Binder design against a bacterial carrier domain-containing protein

Target, a bacterial carrier domain-containing protein: MDEAAIRAEVLQALKTVAPEIDPATLRGDRVLREEVDLDSMDWLRFLTLLHQRLGVSIPEEDYWRFERLDDLVGYLLPRLA

Starting minibinder: SREERAKKVKYLSTLISDMAKKGELSKEDAEWVKANLNALIDIPPGDEEYLKIVANIMELLKEKLPGQPQLVRVVEVTLKPN

In silico complex, binder last:
């Protein structure tokens, strides 16, 4: 998958757990949980959903690394290419 | 590194604050956990004091958040040395 396709999948998963968001307003270089009002349970559901849809392991010990949308896309890109 | 520990503590403190906002953790317990998390920033993860503080945090979280096993596990694995 290319970067654009991965970003679309991430945004779709985010929309699933937070249906009120407008993906067009999200910037990849900003803190995701400041852009989207996600509580910690929705955050955990979001990462679990990504694992289920994309088939890529996202270890819980690494969740702290995914502050920005770009961090998550950068993690996924080499694992889905 | 200290920078990584600070980022981990910030992330985990957000999780703890959310539990207090949802009423699953008392504000008193949340502040205690966050104070102990902040103390870890300046302690090397292999240090005996680091491990003792982590053990105390995990004991409280396992007791007070029995309905949040994934969150408790995330805290524990994030704080593991190495």
């Amino acid at each position: 998958m290319d970067e654009a396709a991965i970003r679309a999948e991430v945004l779709q998963a985010l929309k699933t757990v937070a249906p009120e968001i407008d993906p067009a307003t999200l910037r990849g270089d900003r803190v995701l949980r400041e852009e989207v009002d996600l509580d910690s349970m929705d955050w955990l559901r979001f990462l679990t959903l990504l694992h289920q849809r994309l088939g890529v392991s996202i270890p819980e010990e690494d969740y702290w690394r995914f502050e920005r949308l770009d961090d998550l896309v950068g993690y996924l890109l080499p694992r889905l290419a | 590194s200290r920078e990584e520990r600070a980022k981990k503590v910030k992330y985990l403190s957000t999780l703890i604050s959310d539990m207090a906002k949802k009423g699953e953790l008392s504000k008193e317990d949340a502040e205690w956990v966050k104070a102990n998390l902040n103390a870890l920033i300046d302690i090397p993860p292999g240090d005996e004091e680091y491990l003792k503080i982590v053990a105390n945090i995990m004991e409280l979280l396992k007791e007070k958040l029995p309905g949040q096993p994934q969150l408790v596990r995330v805290v524990e694995v994030t704080l593991k040395p190495n």

All structures and binding outcomes here are computational predictions, and none has been measured.

Round 1. With T14D, in the binder's first helix, predicted binding is essentially unchanged. Thr14 only grazes the target's Arg33 and Ser40, and Asp14 grazes Ser40 alone, forming no salt bridge with the arginine. The starting design remains the running best.

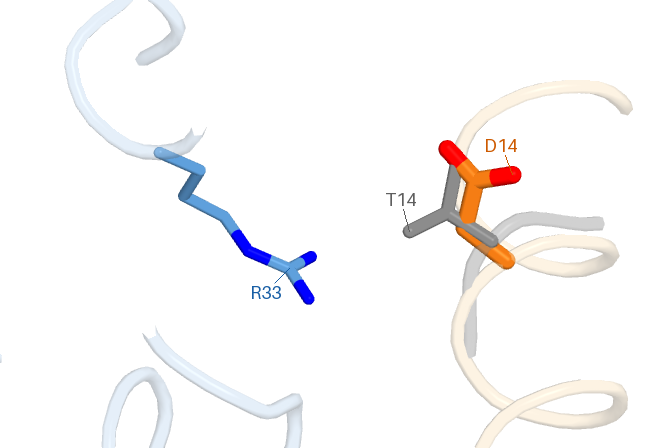
T14D near the target's Arg33, with the old side chain in gray, the new in orange and target residues in blue. Throughout, dashed lines are the polar contacts of just the one model drawn; the description keeps to bonds found in a majority of the models.

Round 2. Y11F and T14W, both in helix 1, together outperform the running best in silico and are carried forward. Phe11 gives up the tyrosine's hydrogen bond to the target's Trp43 but stays against Tyr63 and Trp64. Trp14 spreads across the target's Arg33, Asp39, Ser40 and Trp43. The binder's Asp18 loses its salt bridge to Arg33 and, along with Lys22, settles against the target's Asp39. The broader coverage plausibly outweighs the lost polar bonds, though neither change is tested alone.

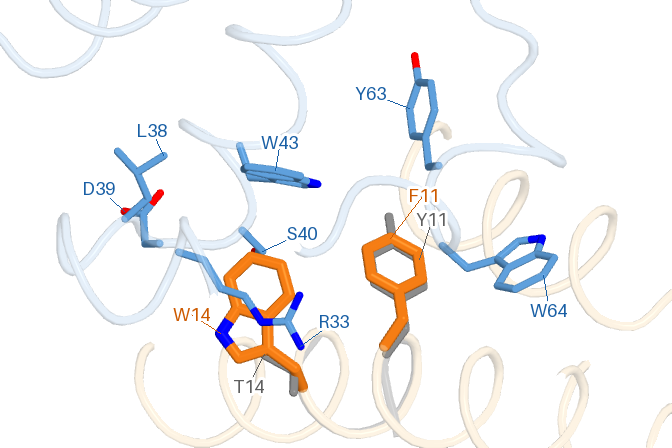
Y11F and T14W with the target's Arg33, Asp39, Ser40, Trp43, Tyr63 and Trp64.

Round 3. K7D and F11W, in helix 1, leave predicted affinity about the same and are not kept. Asp7 still touches the target's Trp64, and Trp11 meets Tyr63 and Trp64 just as phenylalanine does. The binder's Glu4 gains a salt bridge to the target's Arg65, while its Lys10 and Gln70 lose their bonds to the target's Glu67 and Glu60.

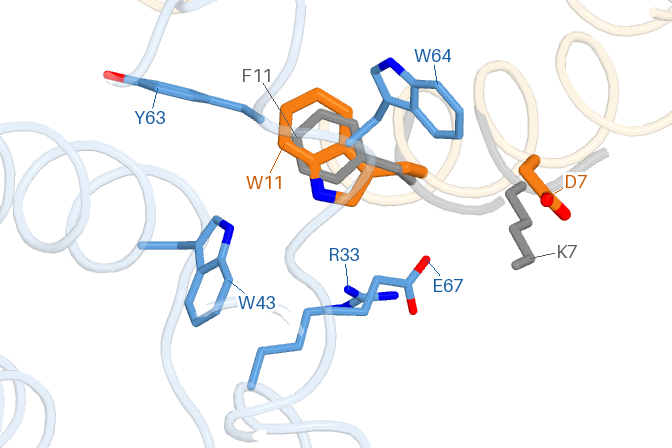
K7D and F11W with the target's Trp43, Tyr63, Trp64 and Glu67.

Round 4. Predicted binding holds steady with Q68M, in the loop before helix 4, and T78V, within that helix. Met68 takes over the contact with the target's Met41, and Val78 adds Glu61 to the threonine's contact with Trp64. The added hydrophobicity brings no evident benefit, and the pair is dropped.

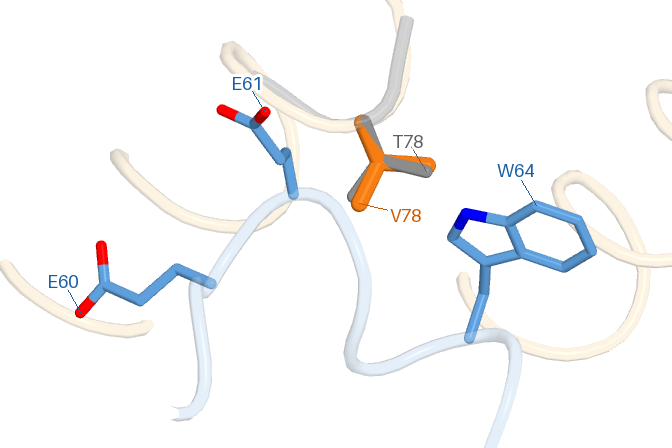
T78V with the target's Glu60, Glu61 and Trp64.

Round 5. D18V in helix 1 and Q70E in helix 4 are predicted to diminish binding sharply and are discarded. Val18 cannot make the aspartate's hydrogen bonds to the backbone and side chain of the target's Ser40. Glu70 loses the glutamine's hydrogen bond to the target's Glu60, which may now repel it, and only brushes Met41 and Leu44. Either change could be responsible.

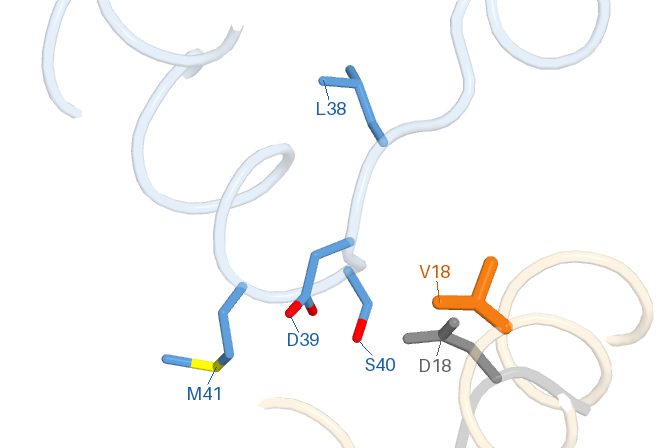
D18V with the target's Leu38, Asp39, Ser40 and Met41.

Round 6. M58I, in helix 3, makes no appreciable difference to predicted binding and is not adopted. Neither side chain has a steady contact with the target. A hydrogen bond appears between the binder's Gln70 and the target's Thr48, without apparent benefit.

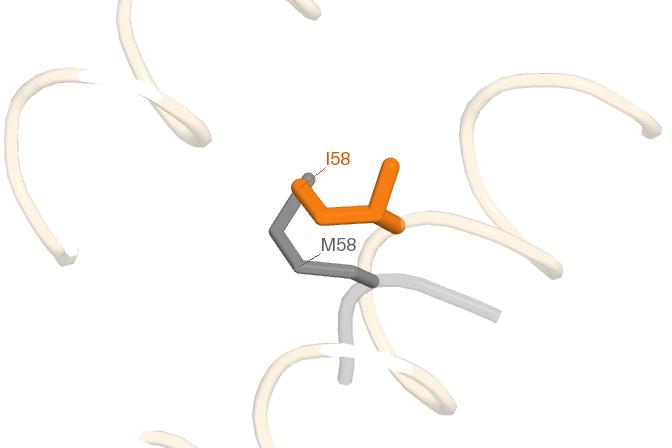
M58I, with no target residue close enough to be drawn.

Round 7. Predicted affinity increases with Q68F, and this loop change joins the running best. Phe68 lies against the target's Met41, as glutamine does, but an aromatic face may suit the methionine's sulfur and nonpolar chain better. That would fit the lack of gain in round 4, where Met68 offers no ring. The Gln70 bond to the target's Thr48 also appears, though round 6 suggests it adds little.

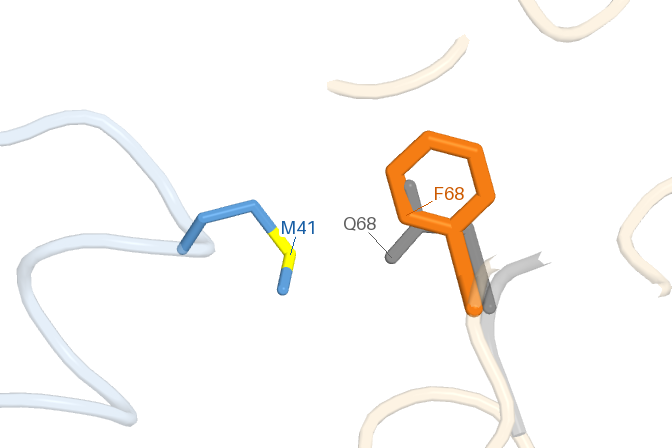
Q68F with the target's Met41.

Round 8. W14E in helix 1 and R73N in helix 4 underperform badly in silico and are rejected. Glu14 forms a salt bridge with the target's Arg33, as Asp18 does again, but gives up the tryptophan's contacts with Asp39, Ser40 and Trp43. Asn73 replaces a salt bridge to the target's Glu60 with a hydrogen bond. The new charge pairs apparently cannot repay the combined losses.

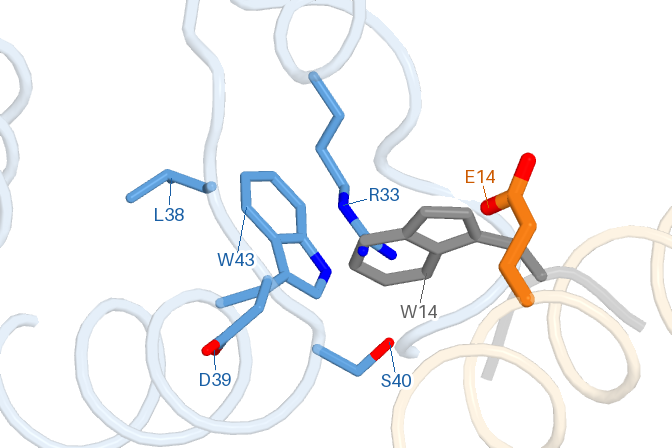
W14E with the target's Arg33, Asp39, Ser40 and Trp43.

Round 9. K8P, in helix 1, is predicted to boost binding and is carried forward. Proline rests against the target's Trp64, as lysine does, while the binder's Glu4 and Thr78 lose their hold on that residue and its Lys10 loses a salt bridge to the target's Glu67. These contacts do not explain the gain. Proline's compact, rigid ring may simply sit well against the indole.

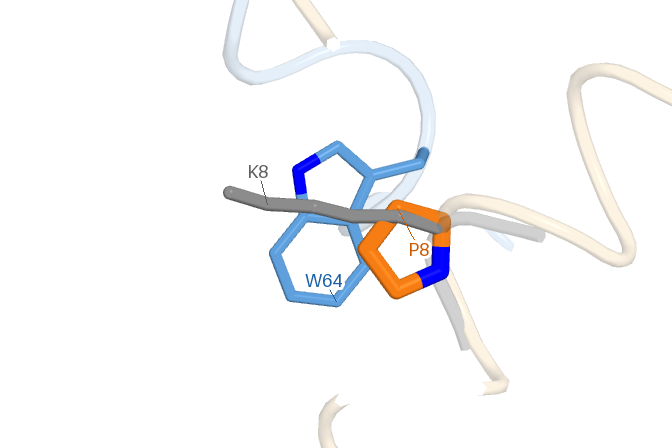
K8P with the target's Trp64.

Round 10. Predicted binding is reduced by P8A in helix 1 together with F68R in the loop, so the running best stands. Ala8 still touches the target's Trp64 and Arg68 still touches Met41, but both rings are gone and a charge now adjoins the methionine. Either could account for the decline, which occurs even though the binder's Glu4 regains Trp64 and pairs with the target's Arg65.

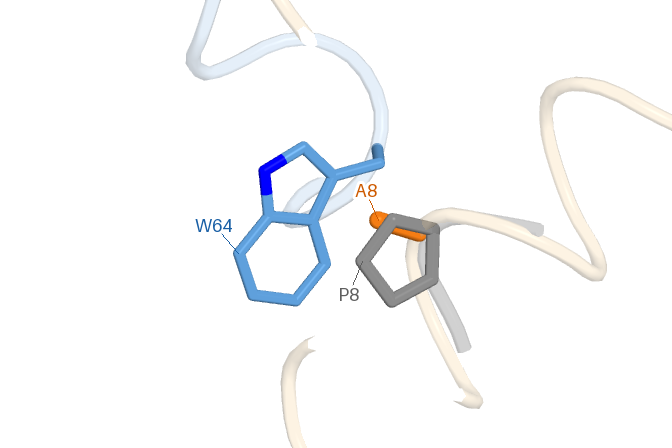
P8A with the target's Trp64.

Round 11. Q70K, in helix 4, leaves predicted binding unchanged and is not retained. Lys70 keeps the glutamine's contacts with the target's Leu44 and Thr48, turns its Glu60 hydrogen bond into a salt bridge, and adds packing and a hydrogen bond with Tyr63. The cost of desolvating and ordering a lysine may cancel these additions.

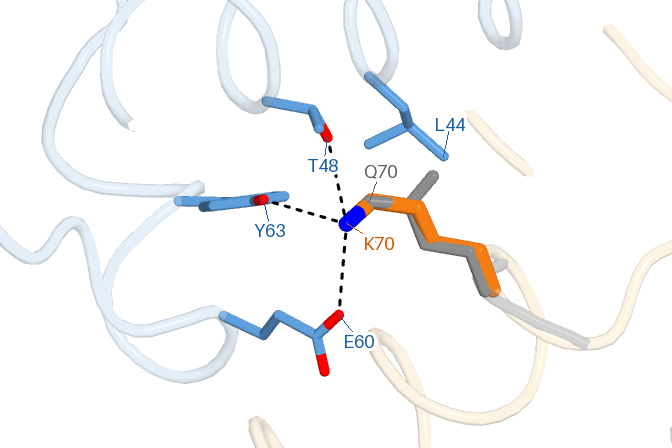
Q70K with the target's Leu44, Thr48, Glu60 and Tyr63.

Round 12. Predicted affinity decreases steeply with V74A, in helix 4, and valine stays. Val74 fits against the target's Glu60 and Tyr63, whereas alanine makes no steady contact, and the binder's Gln70 also loses its bond to Glu60. Removing the valine's methyl groups probably leaves a gap at an important packing site.

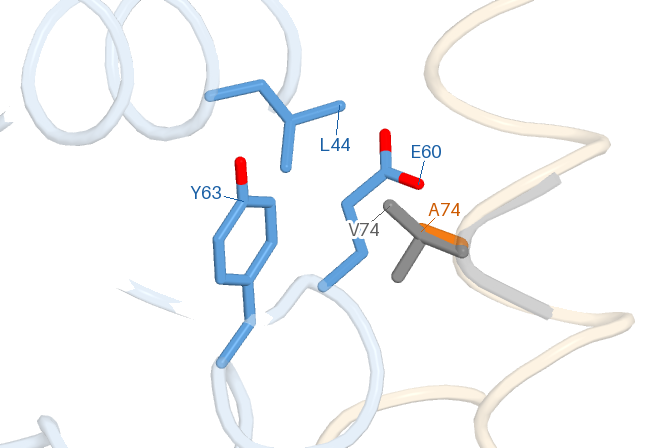
V74A with the target's Leu44, Glu60 and Tyr63.

Round 13. V77H, in helix 4, performs about as well as the running best in silico and is set aside. Val77 leans on the target's Glu60 and Glu61, while His77 keeps the Glu61 contact and hydrogen-bonds to Glu60. The binder's Gln70 loses its own bond to Glu60, so the exchange may be an even one.

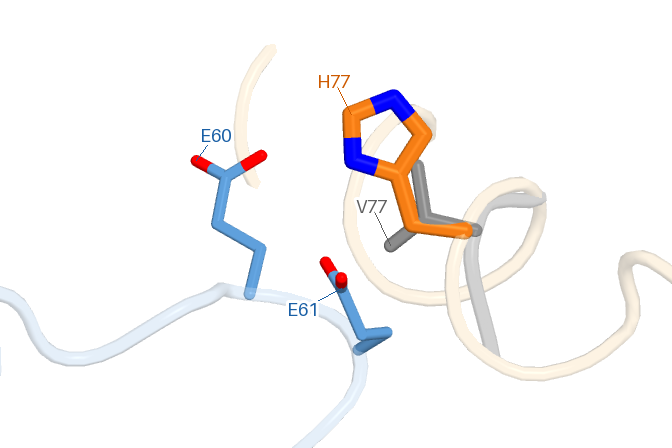
V77H with the target's Glu60 and Glu61.

Round 14. D18E, in helix 1, is predicted to diminish binding and is not kept. Glu18 still touches the target's Ser40 but loses the aspartate's hydrogen bonds to it, and the binder's Met19 leaves the target's Met41. Relief from the like charge of the target's Asp39 does not compensate, nor do new contacts from the binder's Leu15 and Leu71. Since the charge is conserved, the aspartate's shorter reach seems to be what matters.

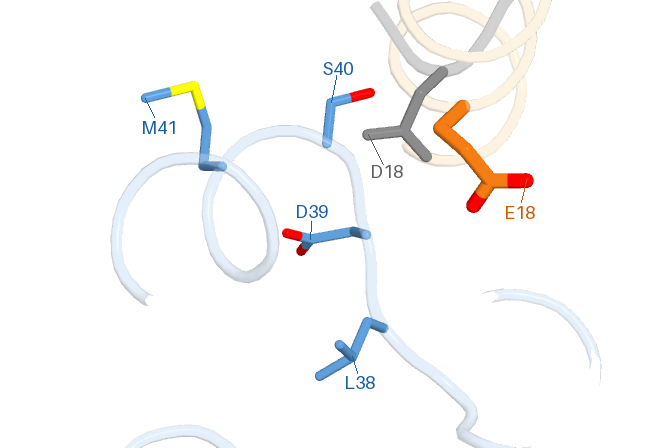
D18E with the target's Leu38, Asp39, Ser40 and Met41.

Round 15. L71V and T78H, both in helix 4, underperform in silico and are dropped. Leu71 only skims the target's Ser40, Met41 and Leu44, and Val71 loses Ser40. His78 presses against the target's Glu61 and Trp64, which threonine scarcely reaches. Meanwhile the binder's Phe11, Met19 and Gln70 lose contacts with the target's Trp43, Met41 and Glu60, respectively, suggesting that the pair disturbs the wider fit.

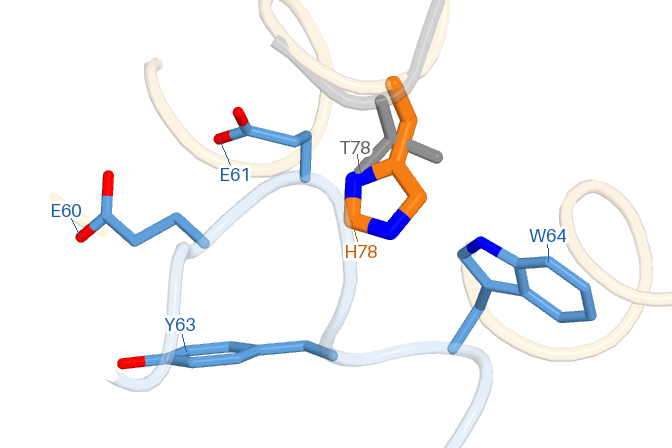
T78H with the target's Glu60, Glu61, Tyr63 and Trp64.

Round 16. With W14L and D18Y, both in helix 1, predicted binding is greatly reduced, and the running best is retained. Leu14 only brushes the target's Arg33 and Ser40. Tyr18 hydrogen-bonds to the target's Asp39 and reaches Met41, but forfeits the Ser40 hydrogen bonds, and the binder's Lys22 loses its salt bridge to Asp39. Round 14 points to Asp18 as part of the loss, while the share of Trp14 is unresolved.

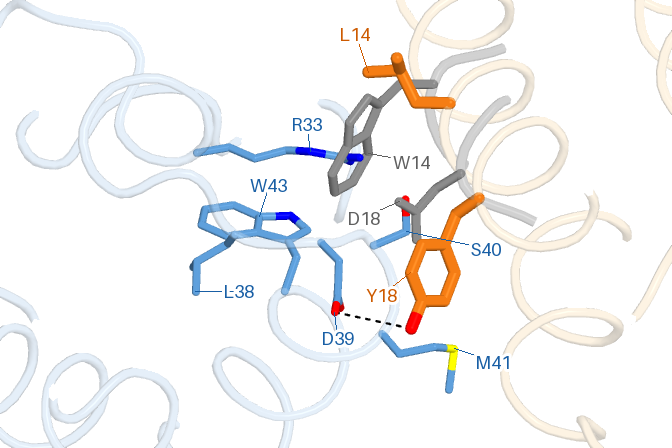
W14L and D18Y with the target's Arg33, Asp39, Ser40, Met41 and Trp43.

The overall best is the design from round 9, which carries K8P, Y11F, T14W and Q68F. It far outperforms the starting design in silico, and its interface is predicted with confidence.

Final minibinder: SREERAKPVKFLSWLISDMAKKGELSKEDAEWVKANLNALIDIPPGDEEYLKIVANIMELLKEKLPGFPQLVRVVEVTLKPN

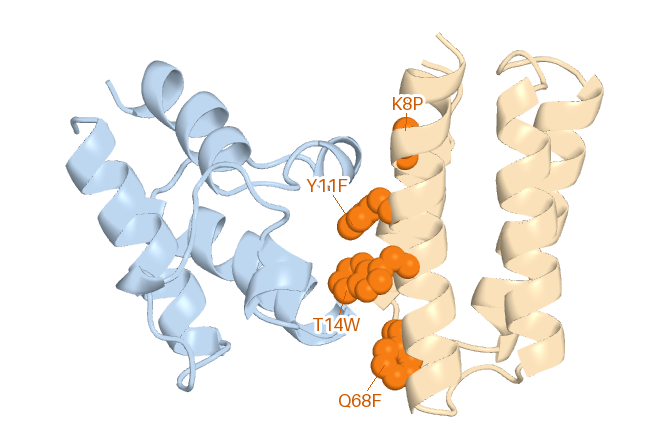
The final complex, with the target in pale blue, the binder in pale orange and side chains that differ from the start as orange spheres.

Against this target, the predictions favor rings along helix 1 and in the loop. The binder's Pro8 meets the target's Trp64, its Phe11 meets Trp43, Tyr63 and Trp64, its Trp14 covers Arg33, Asp39, Ser40 and Trp43, and its Phe68 meets Met41. Single changes support Pro8 and Phe68, while the evidence for positions 11 and 14 comes from pairs. Binder position 18 is best served by a short aspartate that hydrogen-bonds to the target's Ser40, with Lys22 pairing with the neighboring Asp39.

On helix 4, the predictions favor the bulk of Val74 against the target's Glu60 and Tyr63. Hydrogen-bond donors surround Glu60, with glutamine or lysine at binder position 70 and arginine at 73, while 77 accepts valine or histidine. They argue against shrinking Val74 or lengthening Asp18 and, less certainly, against replacing Trp14 or placing an acid at 70 or an arginine at 68. Extra salt bridges and hydrogen bonds are no assurance of better predicted binding, especially when they come at the expense of close packing.